Student: What is the target?

Tutor: A bacterial single-stranded DNA-binding protein, which coats exposed DNA strands. The site is a surface of strands and their adjoining loops.

Student: Here is the target sequence: MTIRTQQSISGFIASDPQLTQTERGDARFYARFGQENFRREDDGTFTKLETSFHNLVMYRATAERAYERFSKGDSFGAEGYLHEYSYERDGQATDGVEFVAKKIGHDTARTQYDVDRSQRSASQDTPARGQRRAFESPQKRPSTSAPALGR

And here is the starting binder, a nanobody: QVQLVESGGGLVQAGGSLRLSCAASGSSISNYIMGWYRQAPGKQRELVAVIFPDGDTFYADSVEGRSTISSDNAKNTVYLQLSSLKPEDTAVYYCNAQLMLRGSLSNVEHYWGQGTQVTVSS

Backbone model:
């Protein structure tokens, strides 16, 4: 068995997400996303390049959950695949490209958020064995304000 | 290949307004994601705003609420209206067009104008 890998991207949501249905009735999320681009120089510094804009798509339950959780301006990471497609516009074939995300999450380097763990705790009705429980709680780290990121 | 020519820059007092124009030729702006970037002295070039072919827009945080990007397909021209100008808005402003090259999933091409200077005095 080897480590499974997938293509991934990161970027920011550049348009208001849309949730629609395919011809088969599956939910479809669509938004534009942007990527900041950099070139690493020989001296270890970075030169900022153009921001590029692309298409982001998701389907079914992934689309529905993303529509509820992502807005224009949000930074994200996603795994999935690139999809080329063609369609007819004004009688001519027109090529398009999109990233189809299978998984998406907020970029923690750019986003401060809380995780709701109550559903996982609630589903553990009975601690089966307490022998492996920590007898001390980790101390919380002091909160550090990060500069506003991911805009 | 599209050619872009900016105009409308100049000297303006803080609190003032300017409208920048980007006249395109050689191709329709409806084929591109059109945008404005700026570069202040000693800083890297940064995105200001983009307008997508369907009319949707995206603004950098530094100008949101103080800028409006718009397009006029009949004149093949994109505009950037800047208002409530501040000295930190002083920069060369560049028009940009983004095109996805045919036959390549990751191949994106950018076209640039020569830039127009905006100077905001206190």
């Amino acid at each position: 068995m080897t480590i499974r890998t997938q293509q991934s991207i990161s970027g920011f949501i550049a348009s208001d997400p849309q949730l629609t249905q395919t011809e088969r009735g599956d939910a479809r999320f669509y938004a534009r996303f942007g990527q900041e681009n950099f070139r690493r120089e020989d001296d270890g510094t970075f030169t900022k390049l153009e921001t590029s804009f692309h298409n982001l798509v998701m389907y079914r339950a992934t689309a529905e959950r993303a529509y509820e959780r992502f807005s224009k301006g949000d930074s994200f990471g996603a795994e999935g695949y690139l999809h080329e497609y063609s369609y007819e516009r004004d009688g001519q074939a027109t090529d398009g490209v999109e990233f189809v995300a299978k998984k998406i999450g907020h970029d923690t380097a750019r986003t401060q958020y809380d995780v709701d763990r109550s559903q996982r705790s609630a589903s553990q009705d009975t601690p089966a064995r307490g022998q492996r429980r920590a007898f001390e709680s980790p101390q919380k780290r002091p909160s550090t304000s990060a500069p506003a990121l991911g805009r | 290949q599209v050619q872009l020519v900016e105009s409308g820059g100049g000297l303006v007092q803080a609190g003032g307004s300017l409208r920048l124009s980007c006249a395109a030729s050689g191709s329709s702006i409806s084929n591109y994601i059109m945008g404005w970037y700026r570069q202040a002295p000693g800083k890297q070039r940064e995105l200001v705003a983009v307008i997508f072919p369907d009319g949707d827009t995206f603004y950098a945080d530094s100008v949101e609420g103080r800028s409006t990007i718009s397009s006029d397909n009949a004149k093949n021209t994109v505009y950037l209206q800047l208002s409530s100008l501040k000295p930190e808005d002083t920069a060369v402003y560049y028009c940009n067009a983004q095109l996805m090259l045919r036959g390549s999933l990751s191949n994106v091409e950018h076209y640039w104008g020569q830039g127009t200077q905006v100077t905001v005095s206190s």

Tutor: We number sequentially along each chain, not by an antibody scheme. All structures and binding effects here are predicted from modelled interfaces, not measured. Each mutant is compared with the template, the best design so far.

Student: Binder Val50, in CDR2, rests against target Phe53. Would ordering p.Val50Gln give me a better binder?

Tutor: No, a far worse one is predicted, with no reliable placement on the target. A longer, polar side chain probably suits this hydrophobic contact poorly.

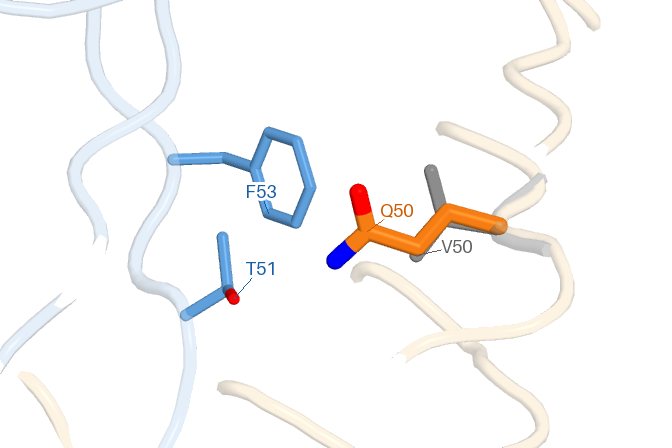
The p.Val50Gln mutant overlaid on the template's pose near target Thr51 and Phe53, with the old side chain gray, the new one orange and target residues blue. Dashes in these pictures mark polar contacts in a single prediction; the text follows the consensus of the predictions, so the two can differ.

Student: Binder Ile33, in CDR1, also meets target Phe53, while binder Asp56 forms a salt bridge with target Lys72 but lies near the like-charged Asp16. Do p.Ile33Thr and p.Asp56Leu together damage the interface?

Tutor: No, predicted binding holds, and the template stays. Thr33 only grazes target Phe53, and Leu56 lies against target Ser15. Relief from repulsion may offset the lost salt bridge and weaker packing.

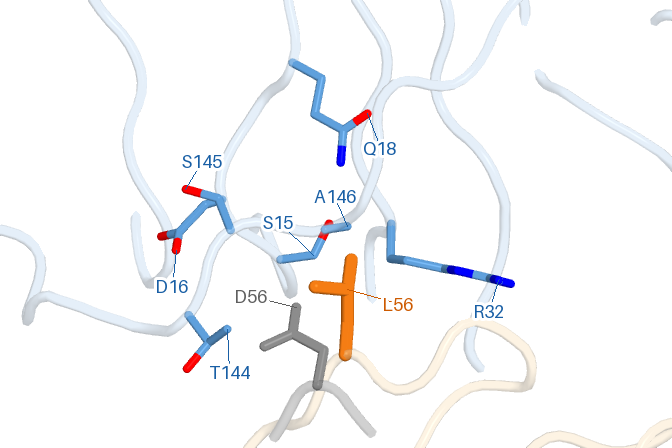
The p.Asp56Leu mutation, with target residues including Ser15, Asp16 and Arg32.

Student: In CDR2, Phe52 contacts target Arg32 and Phe53, while binder Pro53 has no stable partner. Does p.Phe52Tyr with p.Pro53Leu compromise recognition?

Tutor: Yes, predicted recognition is badly compromised, and no trustworthy pose emerges. The added hydroxyl may not fit, or the loop may need proline's rigidity; the pair cannot tell us which.

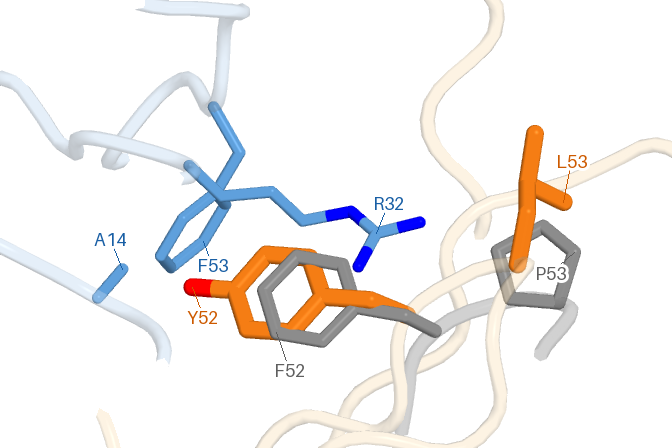
The p.Phe52Tyr and p.Pro53Leu mutant overlaid on the template's pose near target Ala14, Arg32 and Phe53.

Student: Explain what p.Phe52Met alone does at that same contact with target Arg32 and Phe53.

Tutor: It impairs predicted binding. Methionine reaches both residues, and binder Asp56 gains contact with target Ser15, but a flexible chain probably fills the space less well than a flat ring.

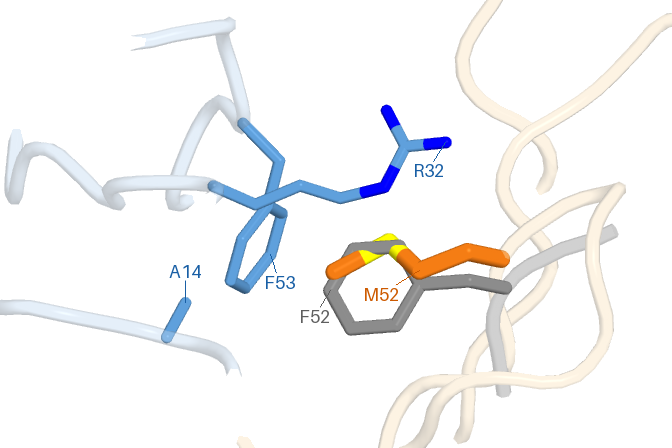
The p.Phe52Met mutation beside target Ala14, Arg32 and Phe53.

Student: Binder Asp54 forms a salt bridge with target Arg32, and Gly103, in CDR3, brushes target Glu84. Tell me plainly whether p.Asp54Ser with p.Gly103Asp helps or harms.

Tutor: It helps in the prediction, so this becomes the template. Neither new residue holds a steady contact, but the pose shifts. Binder Phe52 gains target Ala14, and binder Asp56 meets target Ser15 and hydrogen-bonds to the Asp16 backbone, while binder Leu105 leaves target Leu82. CDR2 may settle better, though this mutant alone cannot assign the credit.

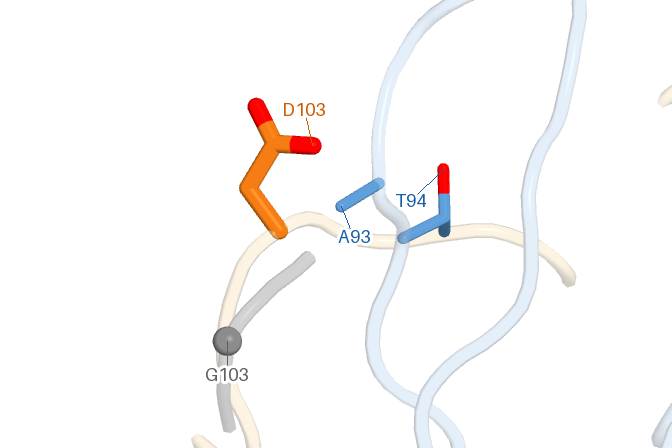
The p.Gly103Asp mutation near target Ala93 and Thr94, with the old binder overlaid on the new pose.

Student: Binder Arg102 just reaches target Asp95. Would ordering p.Arg102Tyr improve on the new template?

Tutor: No, it is expected to bind far worse. Tyrosine finds no lasting partner, although binder Tyr37 gains target Glu50 and binder Asp103 gains target His54. Losing a positive charge near an acidic residue may matter, but so faint a contact hardly explains the size of the drop.

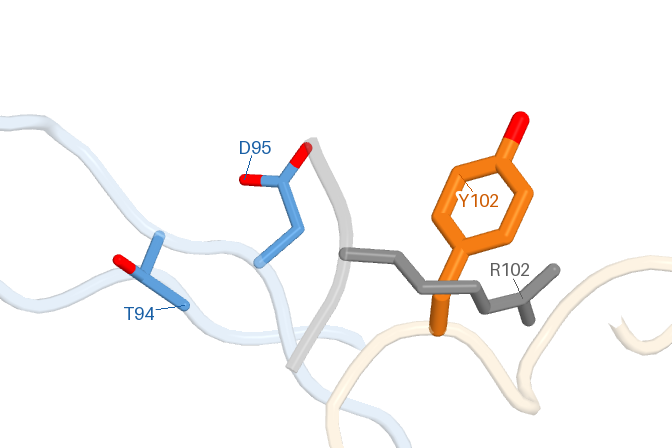
The p.Arg102Tyr mutation near target Thr94 and Asp95.

Student: Binder Val108 lightly touches target Ser52 and His54. Does p.Val108Thr damage the interface?

Tutor: Yes, predicted binding suffers. Threonine keeps neither contact. The two side chains have similar shapes, so valine's nonpolar character is probably what counts.

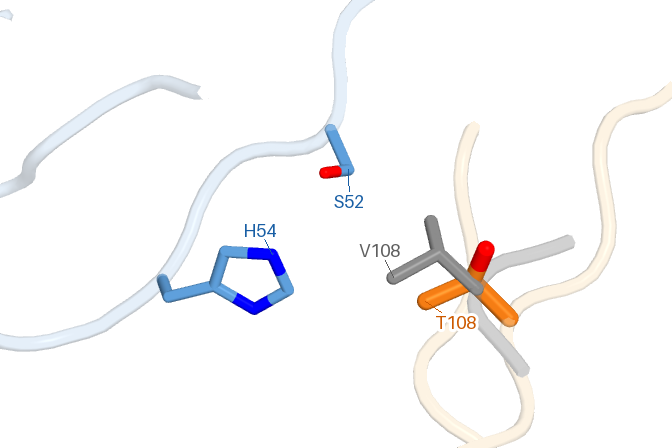
The p.Val108Thr mutation near target Ser52 and His54.

Student: Binder Val50 sits against target Phe53, and binder Asp103 has no regular contact. Does p.Val50Phe with p.Asp103Glu compromise recognition?

Tutor: Yes, severely, in the prediction: the binder has no dependable pose. Both glutamine and phenylalanine are larger than valine, so crowding at position 50 is plausible, though Glu103 could contribute.

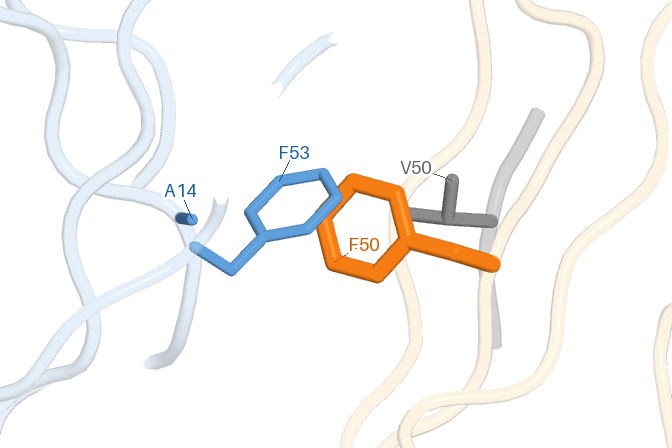
The p.Val50Phe mutation near target Ala14 and Phe53.

Student: Binder Asn31, in CDR1, hydrogen-bonds to target Arg89. Explain what p.Asn31Gln does.

Tutor: It leaves predicted binding about unchanged, so we keep Asn31. Glutamine loses the bond, which suggests that it contributes little.

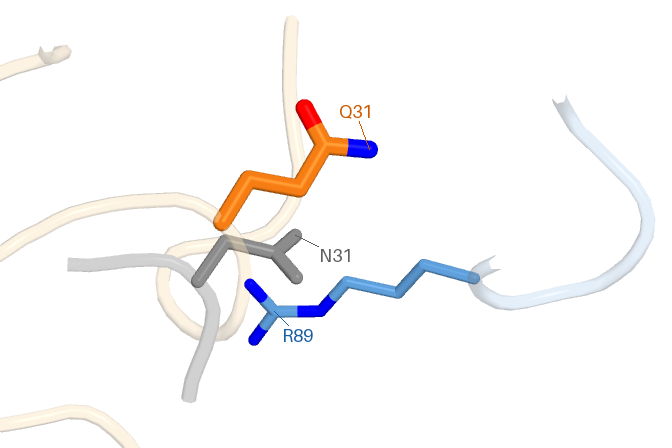
The p.Asn31Gln mutation near target Arg89.

Student: Binder Phe52 now lies against target Ala14, Ser15, Arg32 and Phe53, while binder Leu105 has no settled contact. Does p.Phe52Thr with p.Leu105Ile help or harm?

Tutor: It harms predicted binding greatly, leaving no credible pose. Small, polar threonine probably cannot replace the ring's broad surface, consistent with the methionine result, although Ile105 is not tested separately.

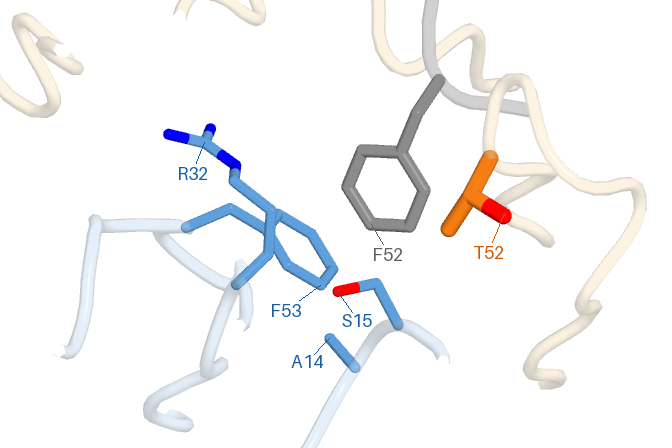
The p.Phe52Thr mutation near target Ala14, Ser15, Arg32 and Phe53.

Student: Binder Leu101 contacts target Tyr87, and binder Arg102 skims target Asp95. Would ordering p.Leu101Asn with p.Arg102Tyr give me a better binder?

Tutor: No, a far worse one, by prediction. The pose moves, Asn101 lies against target Gly96, and Tyr102 again lacks a partner. The tyrosine was very costly alone, so we cannot blame the asparagine.

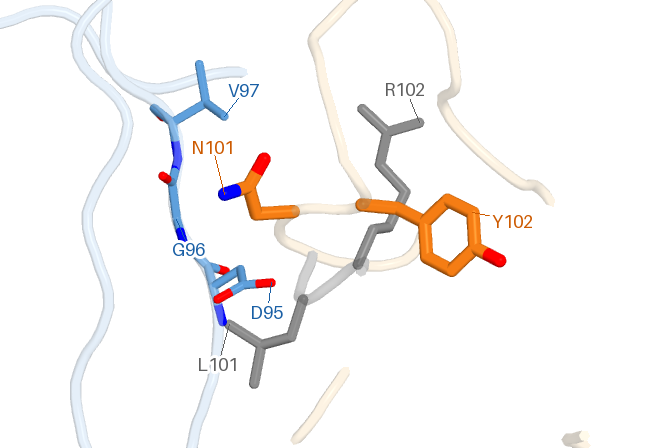
The p.Leu101Asn and p.Arg102Tyr mutations near target Asp95, Gly96 and Val97, with the old binder overlaid on the new pose.

Student: Binder Leu105 makes no consistent contact in this template. Does p.Leu105Trp damage the interface?

Tutor: No, modelled binding holds, but without a gain, so leucine stays. Tryptophan reaches target Leu82 as the pose shifts. Bulk seems tolerated here, and the rearrangement may cancel any benefit.

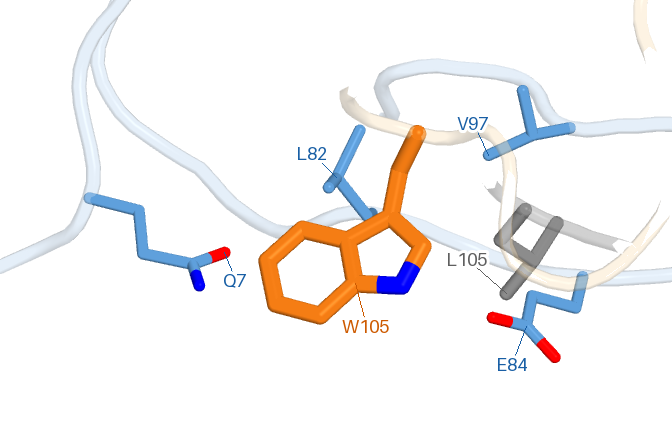
The p.Leu105Trp mutation near target Leu82, Glu84 and Val97, with the old binder overlaid on the new pose.

Student: Binder Asp103 also lacks a steady partner. Does reverting it with p.Asp103Gly compromise recognition?

Tutor: No, predicted recognition improves, and this becomes the template. Glycine brushes target Val97, and binder Leu105 regains target Leu82. Glycine may let the loop turn more easily, and it removes a negative charge near target Glu84 and Asp95. Only p.Asp54Ser now separates us from the start, so it earns the credit for the earlier gain.

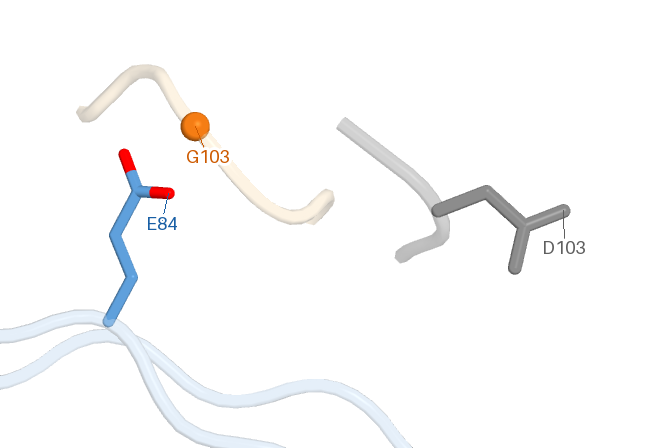
The p.Asp103Gly mutation near target Glu84, with the old binder overlaid on the new pose.

Student: Binder Thr57 makes a backbone hydrogen bond with target Lys72. Explain what p.Thr57Asp does.

Tutor: It leaves expected binding about the same, so threonine stays. Aspartate keeps that bond and adds a salt bridge to the lysine. The bridge may barely repay the cost of shedding water from the charges.

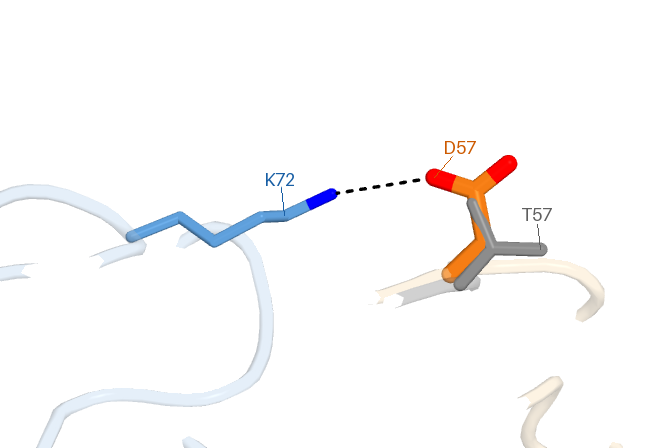
The p.Thr57Asp mutation beside target Lys72.

Student: In CDR3, Gln98 contacts target Ser52 and Phe53 and hydrogen-bonds to the latter's backbone. Binder Met100 grazes target Phe53 and His54. Does p.Gln98Met with p.Met100Pro help or harm?

Tutor: It helps predicted binding, and both mutations join the template. Met98 keeps the packing without the hydrogen bond, while Pro100 has no stable contact. Binder Leu101 gains target His54 and Val97, and binder Ser104 makes a backbone hydrogen bond with target Glu84, though binder Leu105 loses target Leu82. Methionine may suit the aromatic neighbor and proline may shape the loop, but their effects are not separated.

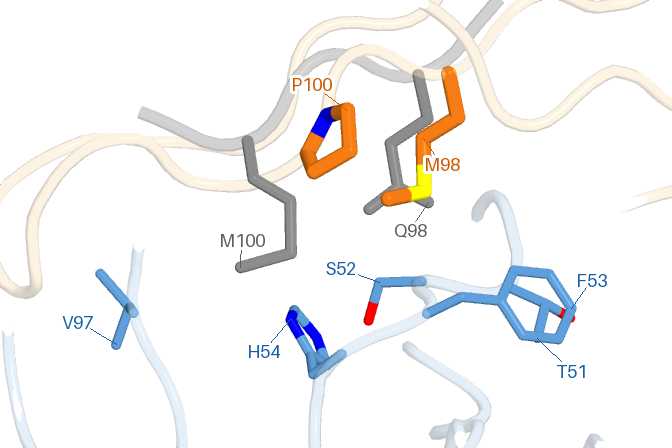
The p.Gln98Met and p.Met100Pro mutations near target Ser52, Phe53, His54 and Val97.

Student: Binder Phe58 lies against target Phe12, Ala14 and Lys72, and binder Gly103 lightly touches target Glu84 and Val97. Would ordering p.Phe58Tyr with p.Gly103Lys give me a better binder?

Tutor: No, a worse one is predicted. Tyr58 keeps the same partners. Lys103 lies against target Glu84 and Asp95, with a backbone hydrogen bond to the latter, but binder Ser104 loses its bonds and packing with target Glu84. As with aspartate, replacing glycine may disturb the loop, though the tyrosine could share responsibility.

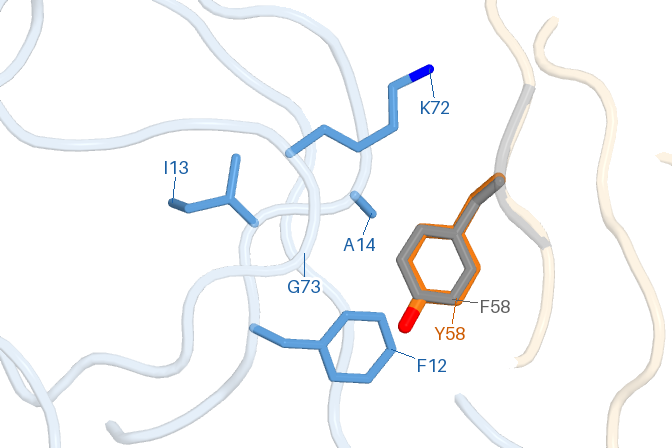
The p.Phe58Tyr mutation near target Phe12, Ala14 and Lys72.

Student: Which design is best overall?

Tutor: The template carrying p.Asp54Ser, p.Gln98Met and p.Met100Pro. It has a confidently modelled interface and is predicted to bind far better than the start.

Its sequence is: QVQLVESGGGLVQAGGSLRLSCAASGSSISNYIMGWYRQAPGKQRELVAVIFPSGDTFYADSVEGRSTISSDNAKNTVYLQLSSLKPEDTAVYYCNAMLPLRGSLSNVEHYWGQGTQVTVSS

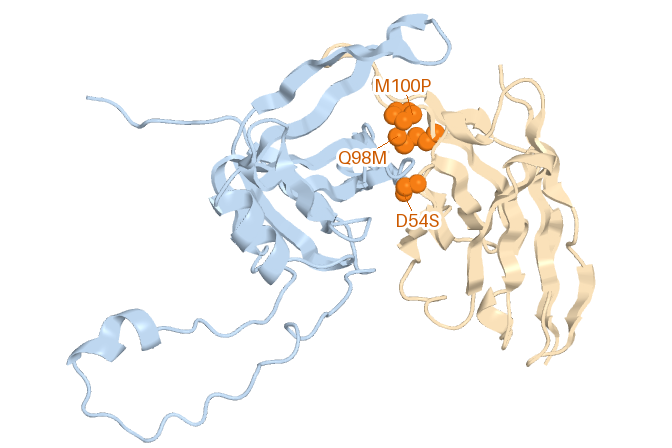
The final complex, with the target pale blue, the binder pale orange and side chains that differ from the start as orange spheres.

Student: So what does this target want from a binder?

Tutor: The predictions favor hydrophobic packing around target Phe53, from a compact valine at binder position 50 and phenylalanine at 52, supported by Ile33 and Met98. Binder Phe58 covers target Phe12, Ala14 and Lys72. Framework residues Tyr37, Gln44 and Trp112, never varied here, hydrogen-bond along the target stretch from Phe46 to Thr51.

They also favor serine over aspartate at binder position 54, despite the lost salt bridge. In CDR3, they favor Met98 with Pro100, arginine at 102, glycine at 103 and nonpolar valine at 108, with binder Leu101 against target His54 and Val97 and binder Ser104 bonded to target Glu84.

They argue against larger residues at binder position 50, losing the ring at 52, tyrosine at 102 and charged replacements for Gly103. An extra salt bridge or a bulkier contact does not by itself improve predicted binding.